# Designing a minibinder for a Bacillus peptide ABC transporter ATP-binding protein

The target is a peptide ABC transporter ATP-binding protein from Bacillus, or possibly one domain of it.

Target sequence: MKQKVQYDYLFEDELSKNVINDLGGQFKLIFDDFDKNGYLTIYQNKKELEMFLGNHVTTTELANEFTSDYFSTNKNYKVTYKSKPSLFNYERPRTVTKVKKGLFLVKQNDLILEFKYVPEIDGFRISEITYLK

Starting binder sequence: GEALFQWLFERAVEWFAKKGIELTEKQKEVARILIRLLLNNPPRQLRSAPFRPQDKLHASIFLIQRYLDSPQAKNGEDFDLDGFDFGFDFDLDQ

Predicted structure:
Amino acid sequence: MKQKVQYDYLFEDELSKNVINDLGGQFKLIFDDFDKNGYLTIYQNKKELEMFLGNHVTTTELANEFTSDYFSTNKNYKVTYKSKPSLFNYERPRTVTKVKKGLFLVKQNDLILEFKYVPEIDGFRISEITYLK
Amino acid sequence: GEALFQWLFERAVEWFAKKGIELTEKQKEVARILIRLLLNNPPRQLRSAPFRPQDKLHASIFLIQRYLDSPQAKNGEDFDLDGFDFGFDFDLDQ
């Protein structure tokens, strides 16, 4: 019988389908959250969006970089897209490559998502996004 | 609390309606089950950091969308919580 602590440690060596779909899907959902004027509705400002990403989906560093690159805030703190990138779709095929313990690449079409195990949260986060052209 | 649950449910239904998706009464009942599960048993991935009301709304909408995309919903099957692929790592049997 394996102890729960030992089992949790071994999970850092495996990137599950559910983690890929969860993190990729929650990331994608942001780009479906807009009103008729093109403003995000769930999050009231760019900092709220960045905190969501860095707390629950990505590393802190990627959250800052991505929100800076793809989102703007007007003087009323409304958040809009600068551009809409290629997005992960959990309903379509992808390939998963283990680079090393705790580091995986997930490729779908021209999109590569890097998943990194983060010991402080005992879980994976999206740590890098690469768009192939 | 019950106020947060009701707020999440109403905001989620409204969100889908704005996207042109009018949830059926059956789909609303599943949505209630999913939101209550989220509030009572937050997944491991979401417990490691502050989980604000807007984050709960985001996760609620994601769960409902995942249900709508699932074979259970597409095949018109009765909802089976134990067989549902949440996309989250819920700990249901502690």

All structures and outcomes here are computed predictions, and none has been tested at the bench.

## 1. Phe51 to Leu

For binding to the target, Phe51 to Leu is predicted to be beneficial. This binder loop residue rests against the target's His56 both before and after, so the smaller, more flexible leucine may simply fit better. Elsewhere, binder Arg66 gains contact with target Tyr90, and the backbones of binder Gly87 and Phe88 form hydrogen bonds to target Asp22 and Asn18, respectively. The Leu51 variant becomes the running best.

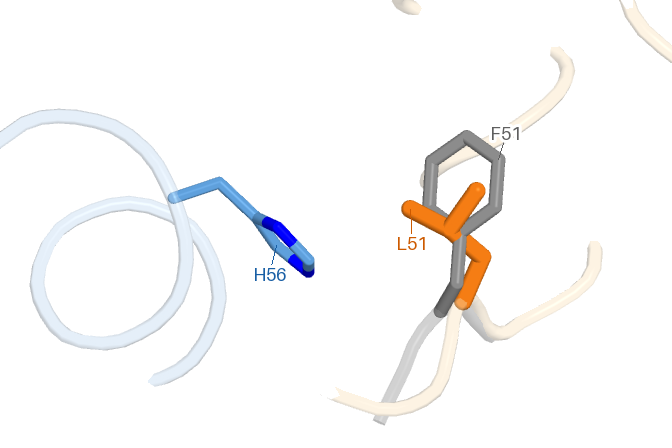
Phe51 to Leu beside target His56, with the old side chain in gray, the new one in orange and the target residue in blue. The close-ups each come from a single predicted structure, whose polar contacts are dashed; only those that persist from model to model count as bonds in the text.

## 2. Gln54 to Pro

In the Gln54 to Pro variant, predicted recognition of the target is about the same. Proline often disrupts helices, but here in the binder's fourth helix it keeps glutamine's contact with target Tyr43. The hydrogen bond from binder His58 to that tyrosine disappears, as do the backbone bonds gained in step 1, at no apparent net cost. The running best keeps Gln54.

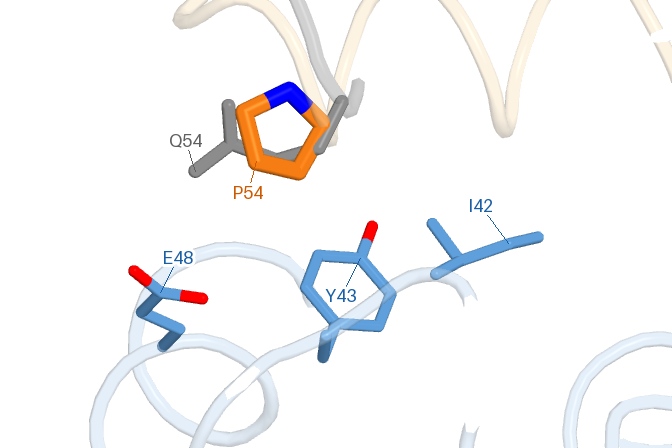
Gln54 to Pro, with target Ile42, Tyr43 and Glu48.

## 3. Gln54 to Pro and Ile64 to Gln

With Gln54 to Pro and Ile64 to Gln together, modelled binding worsens sharply, and the binder cannot be placed reliably on the target. The proline alone is tolerated, which points to Gln64, at least in this pairing. Ile64, also in the fourth helix, has no consistent target contact, so it may instead support the binder's own fold, a job poorly suited to polar glutamine. Neither mutation is kept.

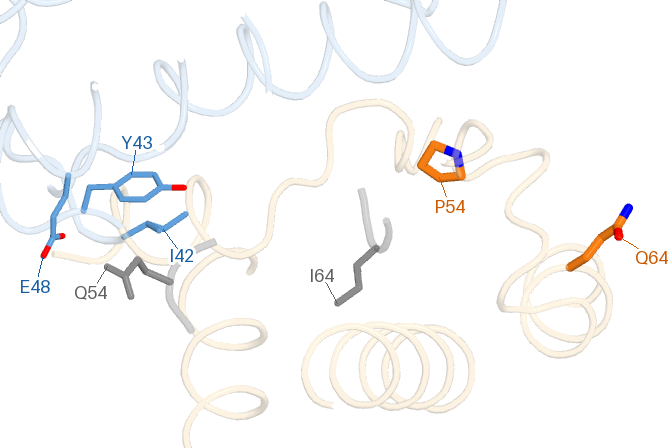
Gln54 to Pro and Ile64 to Gln, laid onto the earlier design's pose, with target Ile42, Tyr43 and Glu48.

## 4. Gln54 to Tyr and Phe62 to Leu

For the variant with Gln54 to Tyr and Phe62 to Leu, computed affinity declines steeply. In the running best, Gln54 touches target Tyr43, while Phe62, further along the same helix, lies across target Asp22, Gly25, Gln26 and Tyr90. The variant yields no trustworthy complex to inspect. Crowding from the tyrosine and loss of the phenylalanine ring are both plausible causes, and both mutations are dropped.

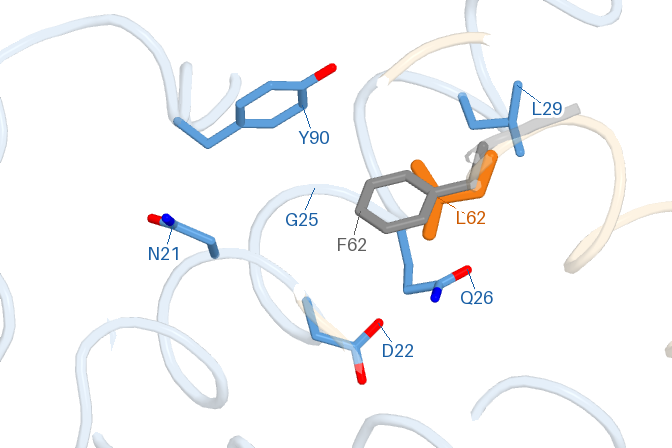
Phe62 to Leu, with target Asp22, Gly25, Gln26, Leu29 and Tyr90.

## 5. Arg52 to Lys and Phe62 to Thr

Given Arg52 to Lys and Phe62 to Thr, the variant is expected to fall far short of the running best in binding. The binder loop's Arg52 hydrogen-bonds to the backbone of target Glu48, whereas the shorter lysine only grazes target Met51. Thr62 still meets target Gly25 and Gln26 but misses Asp22 and Tyr90. Both replacements seem to lack reach, though their effects cannot be separated. Neither is carried forward.

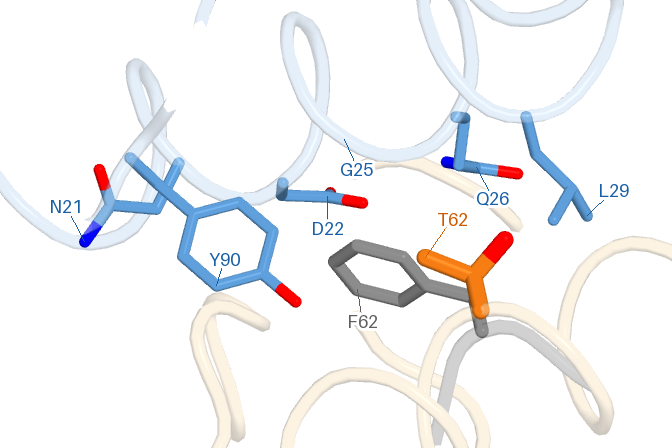
Phe62 to Thr, with target Asp22, Gly25, Gln26, Leu29 and Tyr90.

## 6. Gly87 to Arg

For binding to the target, Gly87 to Arg is predicted to make little difference. Glycine, in the binder's tail loop, forms a backbone-to-backbone hydrogen bond with target Asp22. Arginine gives that up and merely brushes target Asn18, which also loses its bond to binder Phe88. As in step 2, these tail hydrogen bonds look dispensable. Gly87 stays.

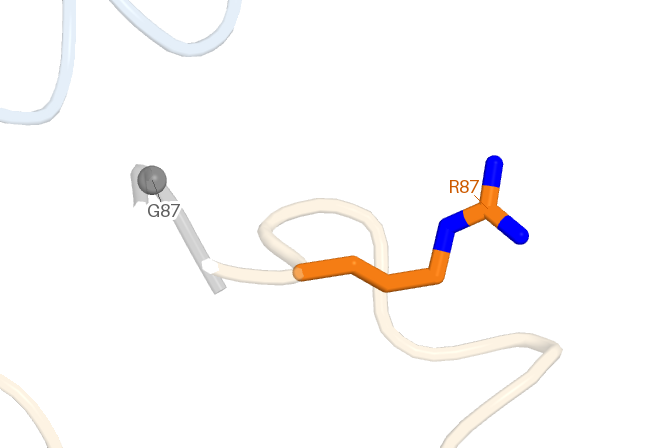
Gly87 to Arg, with the old binder laid onto the new pose and no target residue close enough to draw.

## 7. Asp55 to Phe and His58 to Leu

In the variant with Asp55 to Phe and His58 to Leu, predicted recognition is much poorer, with no dependable binding pose. Both original residues sit in the binder's fourth helix, hydrogen-bond to target Tyr43 and touch target Phe52. His58 also bonds to the target's Gln26 and nestles among its Leu29, Ile30 and Ile42. Purely hydrophobic replacements probably leave the polar groups in this greasy patch without partners. The pair is discarded.

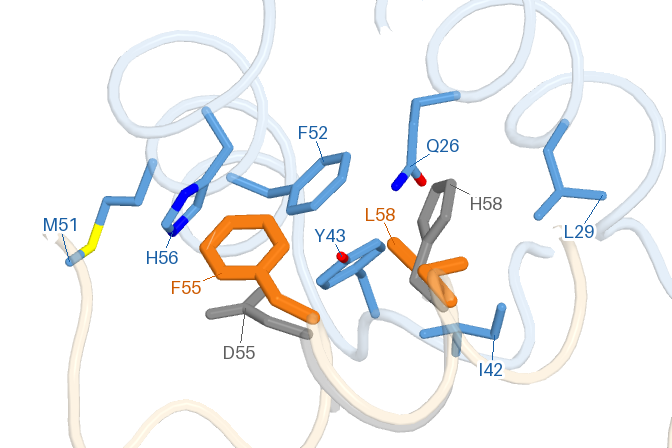
Asp55 to Phe and His58 to Leu, laid onto the earlier design's pose, with target Gln26, Leu29, Tyr43 and Phe52.

## 8. Phe62 to Leu and Asp89 to Gly

When Phe62 to Leu is paired with Asp89 to Gly, modelled binding worsens greatly. Leucine only skims target Gly25, Gln26 and Leu29, where phenylalanine makes broad contact. In the binder's tail, Gly89 trades aspartate's hydrogen bond to target Asn18 for a faint touch on target Tyr7. Both variants containing Leu62 fare badly, which casts suspicion on it without isolating it. The running best is unchanged.

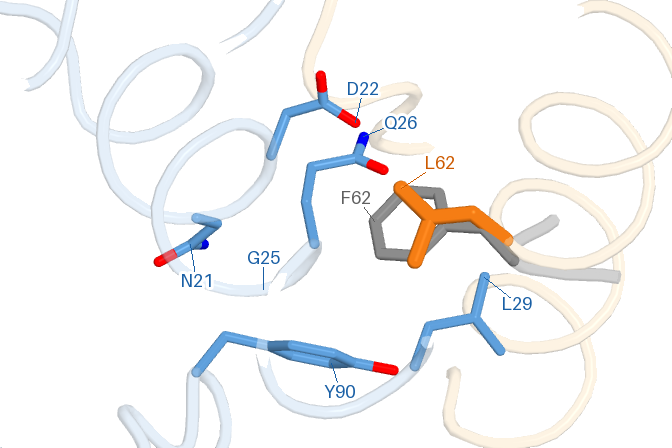
Phe62 to Leu near target Asp22, Gly25, Gln26, Leu29 and Tyr90.

## 9. Phe62 to Lys

For the Phe62 to Lys variant, computed affinity declines sharply. Lysine forms a salt bridge with target Asp22 and still touches Gln26, but loses the target's Gly25 and Tyr90. A glycine leaves a shallow hollow on a helix, and a flat aromatic ring probably covers it better than lysine, leucine or threonine can. The new salt bridge does not compensate, so Phe62 stays.

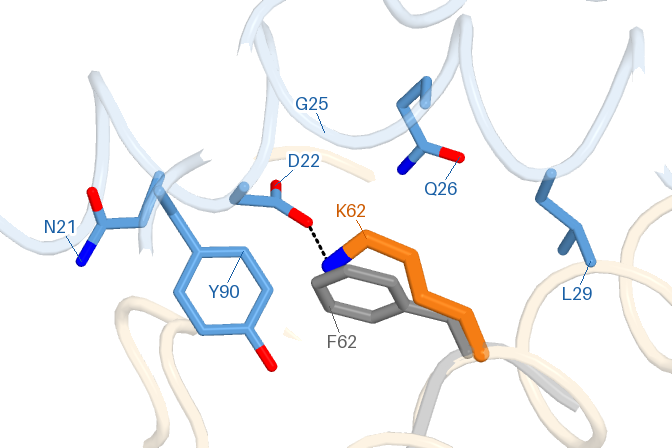
Phe62 to Lys, with target Asp22, Gly25, Gln26, Leu29 and Tyr90.

## 10. Asp69 to Lys and Lys74 to Asp

Given Asp69 to Lys and Lys74 to Asp, the variant is expected to bind less well than the running best. Asp69, in the binder's fourth helix, hydrogen-bonds to target Tyr90 but sits near the like charge of target Glu91. Lys69 makes a salt bridge to that glutamate, yet loses the hydrogen bond and approaches the target's positive Lys28. In the fifth helix, Asp74 loses Lys74's bridge to Glu91. The swap appears only to relocate a salt bridge, at a price, and is not kept.

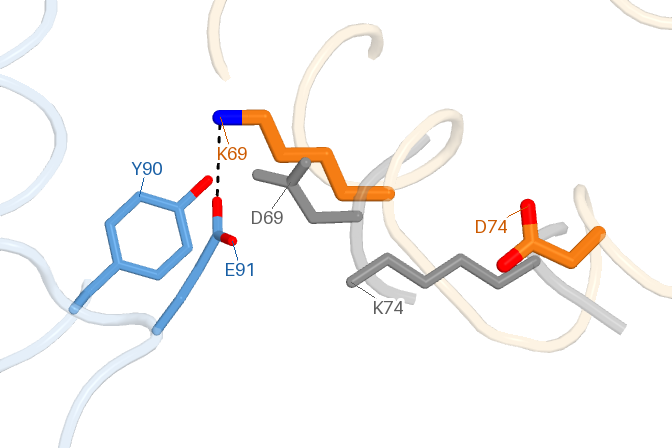
Asp69 to Lys and Lys74 to Asp, with target Tyr90 and Glu91.

## 11. Leu51 to Tyr and Arg52 to Lys

For binding to the target, combining Leu51 to Tyr with Arg52 to Lys is predicted to be harmful. Despite its size, tyrosine makes less contact with target His56 than leucine does. Lysine again loses the backbone of target Glu48 and hardly reaches Met51. Either change could loosen this binder loop's hold, and neither is retained.

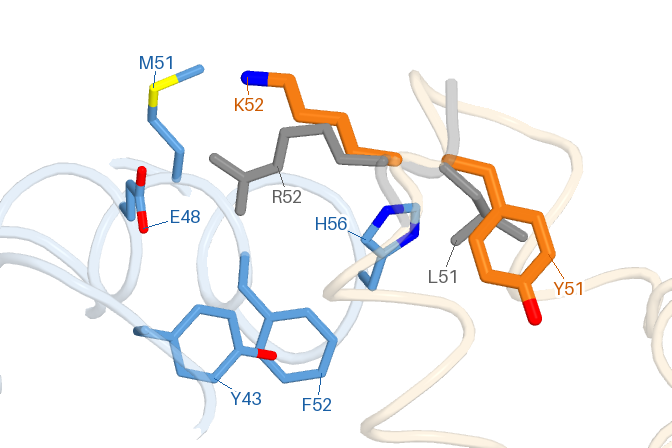
Leu51 to Tyr and Arg52 to Lys, with target Glu48, Met51 and His56.

## 12. Leu51 to Met and Asp69 to Lys

With Leu51 to Met and Asp69 to Lys, modelled binding worsens. Methionine makes only glancing contact with target His56. Lys69 again pairs with target Glu91 and lets go of target Tyr90. Binder Lys74, though still present, loses its own bridge to Glu91, suggesting that the lysines compete for one partner. Either mutation could be responsible, and the running best stands.

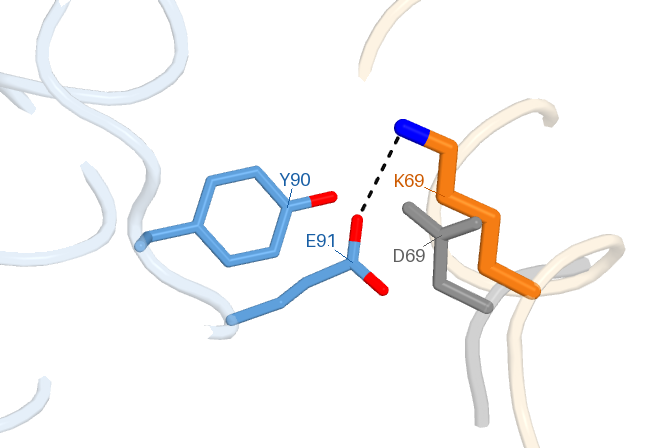
Asp69 to Lys, with target Tyr90 and Glu91.

## 13. His58 to Asp

In the His58 to Asp variant, predicted recognition is far poorer, and no reliable complex emerges. Histidine offers hydrogen bonds to target Gln26 and Tyr43, plus a ring to fit against target Leu29, Ile30, Ile42 and Phe52. Aspartate is shorter, and its charge is probably costly to bury among those hydrophobic neighbors. This mutation isolates the importance of His58, which step 7 could only suggest. The histidine stays.

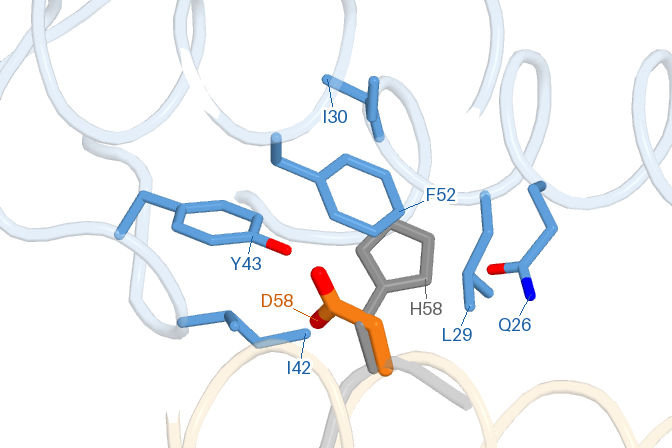
His58 to Asp, laid onto the earlier design's pose, with target Gln26, Leu29, Ile30, Ile42, Tyr43 and Phe52.

## 14. Gln65 to Ala

For the Gln65 to Ala variant, computed affinity declines. Both side chains, in the binder's fourth helix, make only marginal contact with target Tyr90, so the direct contacts do not explain the result. The effect may be indirect, since binder Asp69 stops resting against that tyrosine and the tail loses backbone bonds to target Asp22 and Asn18. Gln65 is retained.

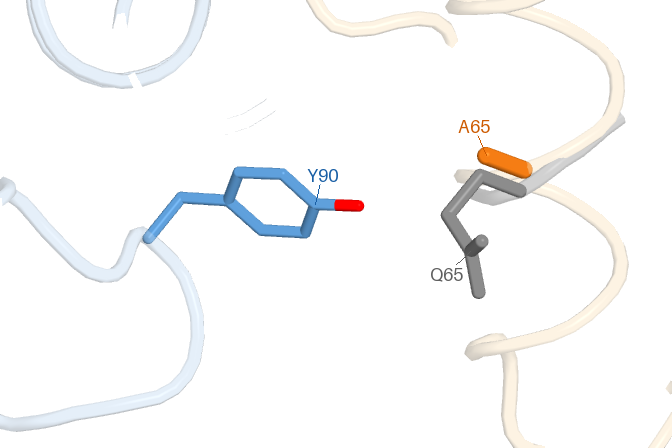
Gln65 to Ala beside target Tyr90.

## 15. Trp15 to Tyr

Given Trp15 to Tyr, the variant is expected to fall well short of the running best in binding. From the binder's first helix, tryptophan spans target Leu29, Asp32, Asp33 and Ile42 and hydrogen-bonds to Asp33. Tyrosine bonds to the backbone of Asp32 instead and still touches Asp33 and Ile42, but misses Leu29. Being aromatic is apparently not enough, and the breadth of the double ring probably matters. Trp15 stays.

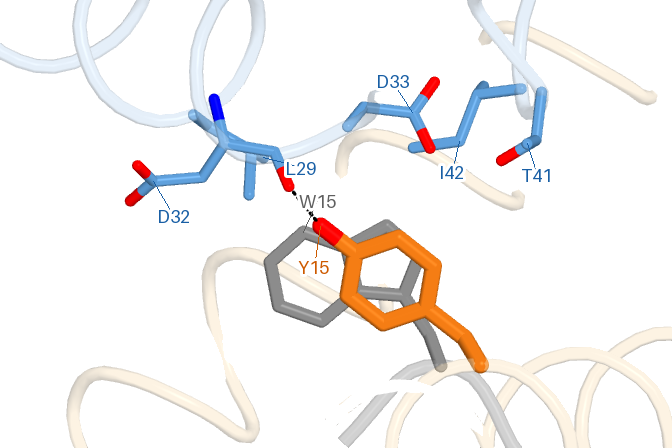
Trp15 to Tyr, with target Leu29, Asp32, Asp33, Thr41 and Ile42.

## 16. Lys18 to Arg and Arg52 to Asn

For binding to the target, Lys18 to Arg with Arg52 to Asn is predicted to be beneficial. Lys18, in the binder's first helix, has no lasting target contact, but arginine reaches target Thr41 and hydrogen-bonds to it. Asn52, meanwhile, loses hold of target Glu48. Elsewhere, binder Phe62 gains target Leu29, and binder Arg66 forms a salt bridge with target Asp22. The gains presumably outweigh the loss, though neither mutation is tested alone. Both enter the running best.

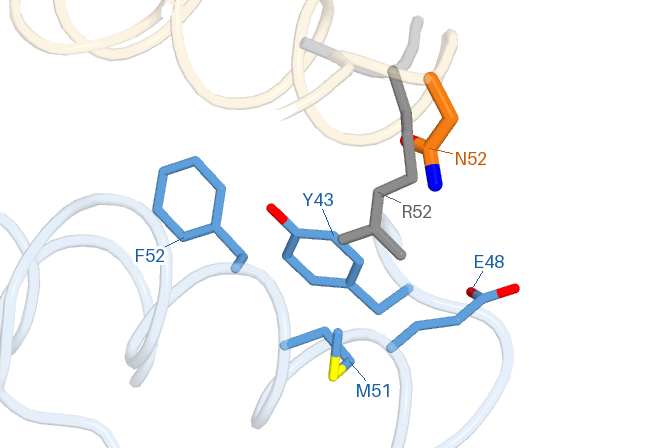
Arg52 to Asn, with target Tyr43, Glu48, Met51 and Phe52.

## 17. Leu51 to Gln

In the Leu51 to Gln variant, predicted recognition is poorer. Polar glutamine fails to keep leucine's contact with target His56, and a new hydrogen bond from binder Asp55 to that histidine does not make up for it. A compact, branched hydrophobic side chain seems to suit this loop position best. Leu51 stays.

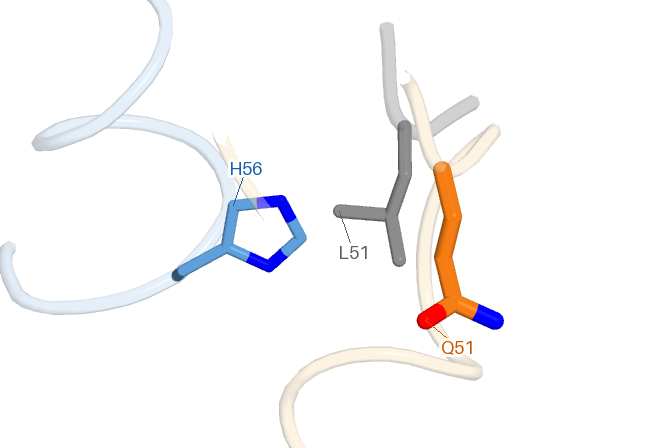
Leu51 to Gln beside target His56.

## 18. Asn52 to Arg and Phe90 to Tyr

With Asn52 to Arg and Phe90 to Tyr, modelled binding improves. The restored arginine again hydrogen-bonds to the backbone of target Glu48 and lies against the target's Glu48 and Met51. Position 90 in the binder's tail makes no persistent target contact as either phenylalanine or tyrosine. The contacts suggest a role for Arg52, but an indirect contribution from the tyrosine cannot be excluded. Both mutations are kept.

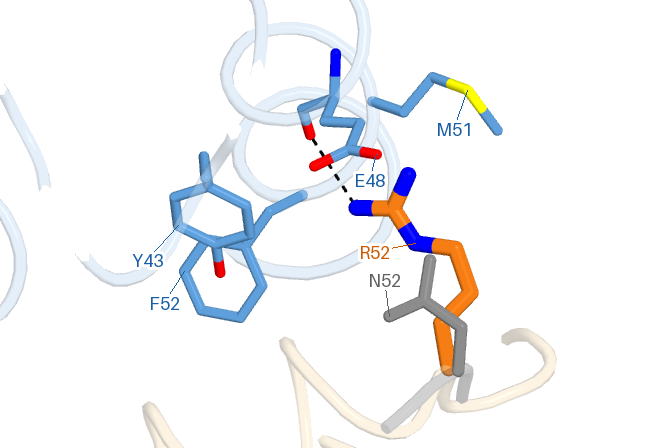
Asn52 to Arg, with target Tyr43, Glu48, Met51 and Phe52.

## What this target wants from a binder

The step 18 variant is the best overall. It differs from the start by Lys18 to Arg, Phe51 to Leu and Phe90 to Tyr, and is predicted to bind far better, with a confidently modelled interface.

Final binder sequence: GEALFQWLFERAVEWFARKGIELTEKQKEVARILIRLLLNNPPRQLRSAPLRPQDKLHASIFLIQRYLDSPQAKNGEDFDLDGFDFGFDYDLDQ

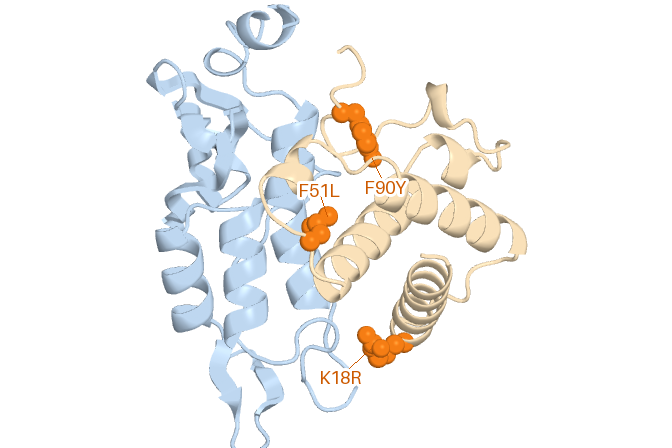
The final complex, with the target in pale blue, the binder in pale orange and side chains that differ from the start as orange spheres.

The predictions favor an interface built on the binder's Trp15, His58 and Phe62, gathered around target Leu29. Position 15 appears to need a broad ring that can hydrogen-bond to target Asp33, position 58 a polar ring for target Gln26 and Tyr43, and position 62 a flat aromatic face over target Gly25. A hydrophobic Ile64 may support them from within the binder.

Around that core, the favored binder has leucine at 51 against target His56, and arginines at 18 and 52 reaching target Thr41 and Glu48, though the arginines are only assessed in paired mutations. It also keeps Gln65, Asp69 and Lys74 near target Tyr90 and Glu91. Binder positions 54 and 87 tolerate proline and arginine, respectively, without gain.

The predictions argue against shrinking the core rings, replacing them with charges, or putting polar glutamine at binder position 51 or 64. They also discourage trading an existing fit for a salt bridge: lysines at binder positions 62 and 69 both find acidic partners, yet every variant carrying them is expected to bind less well.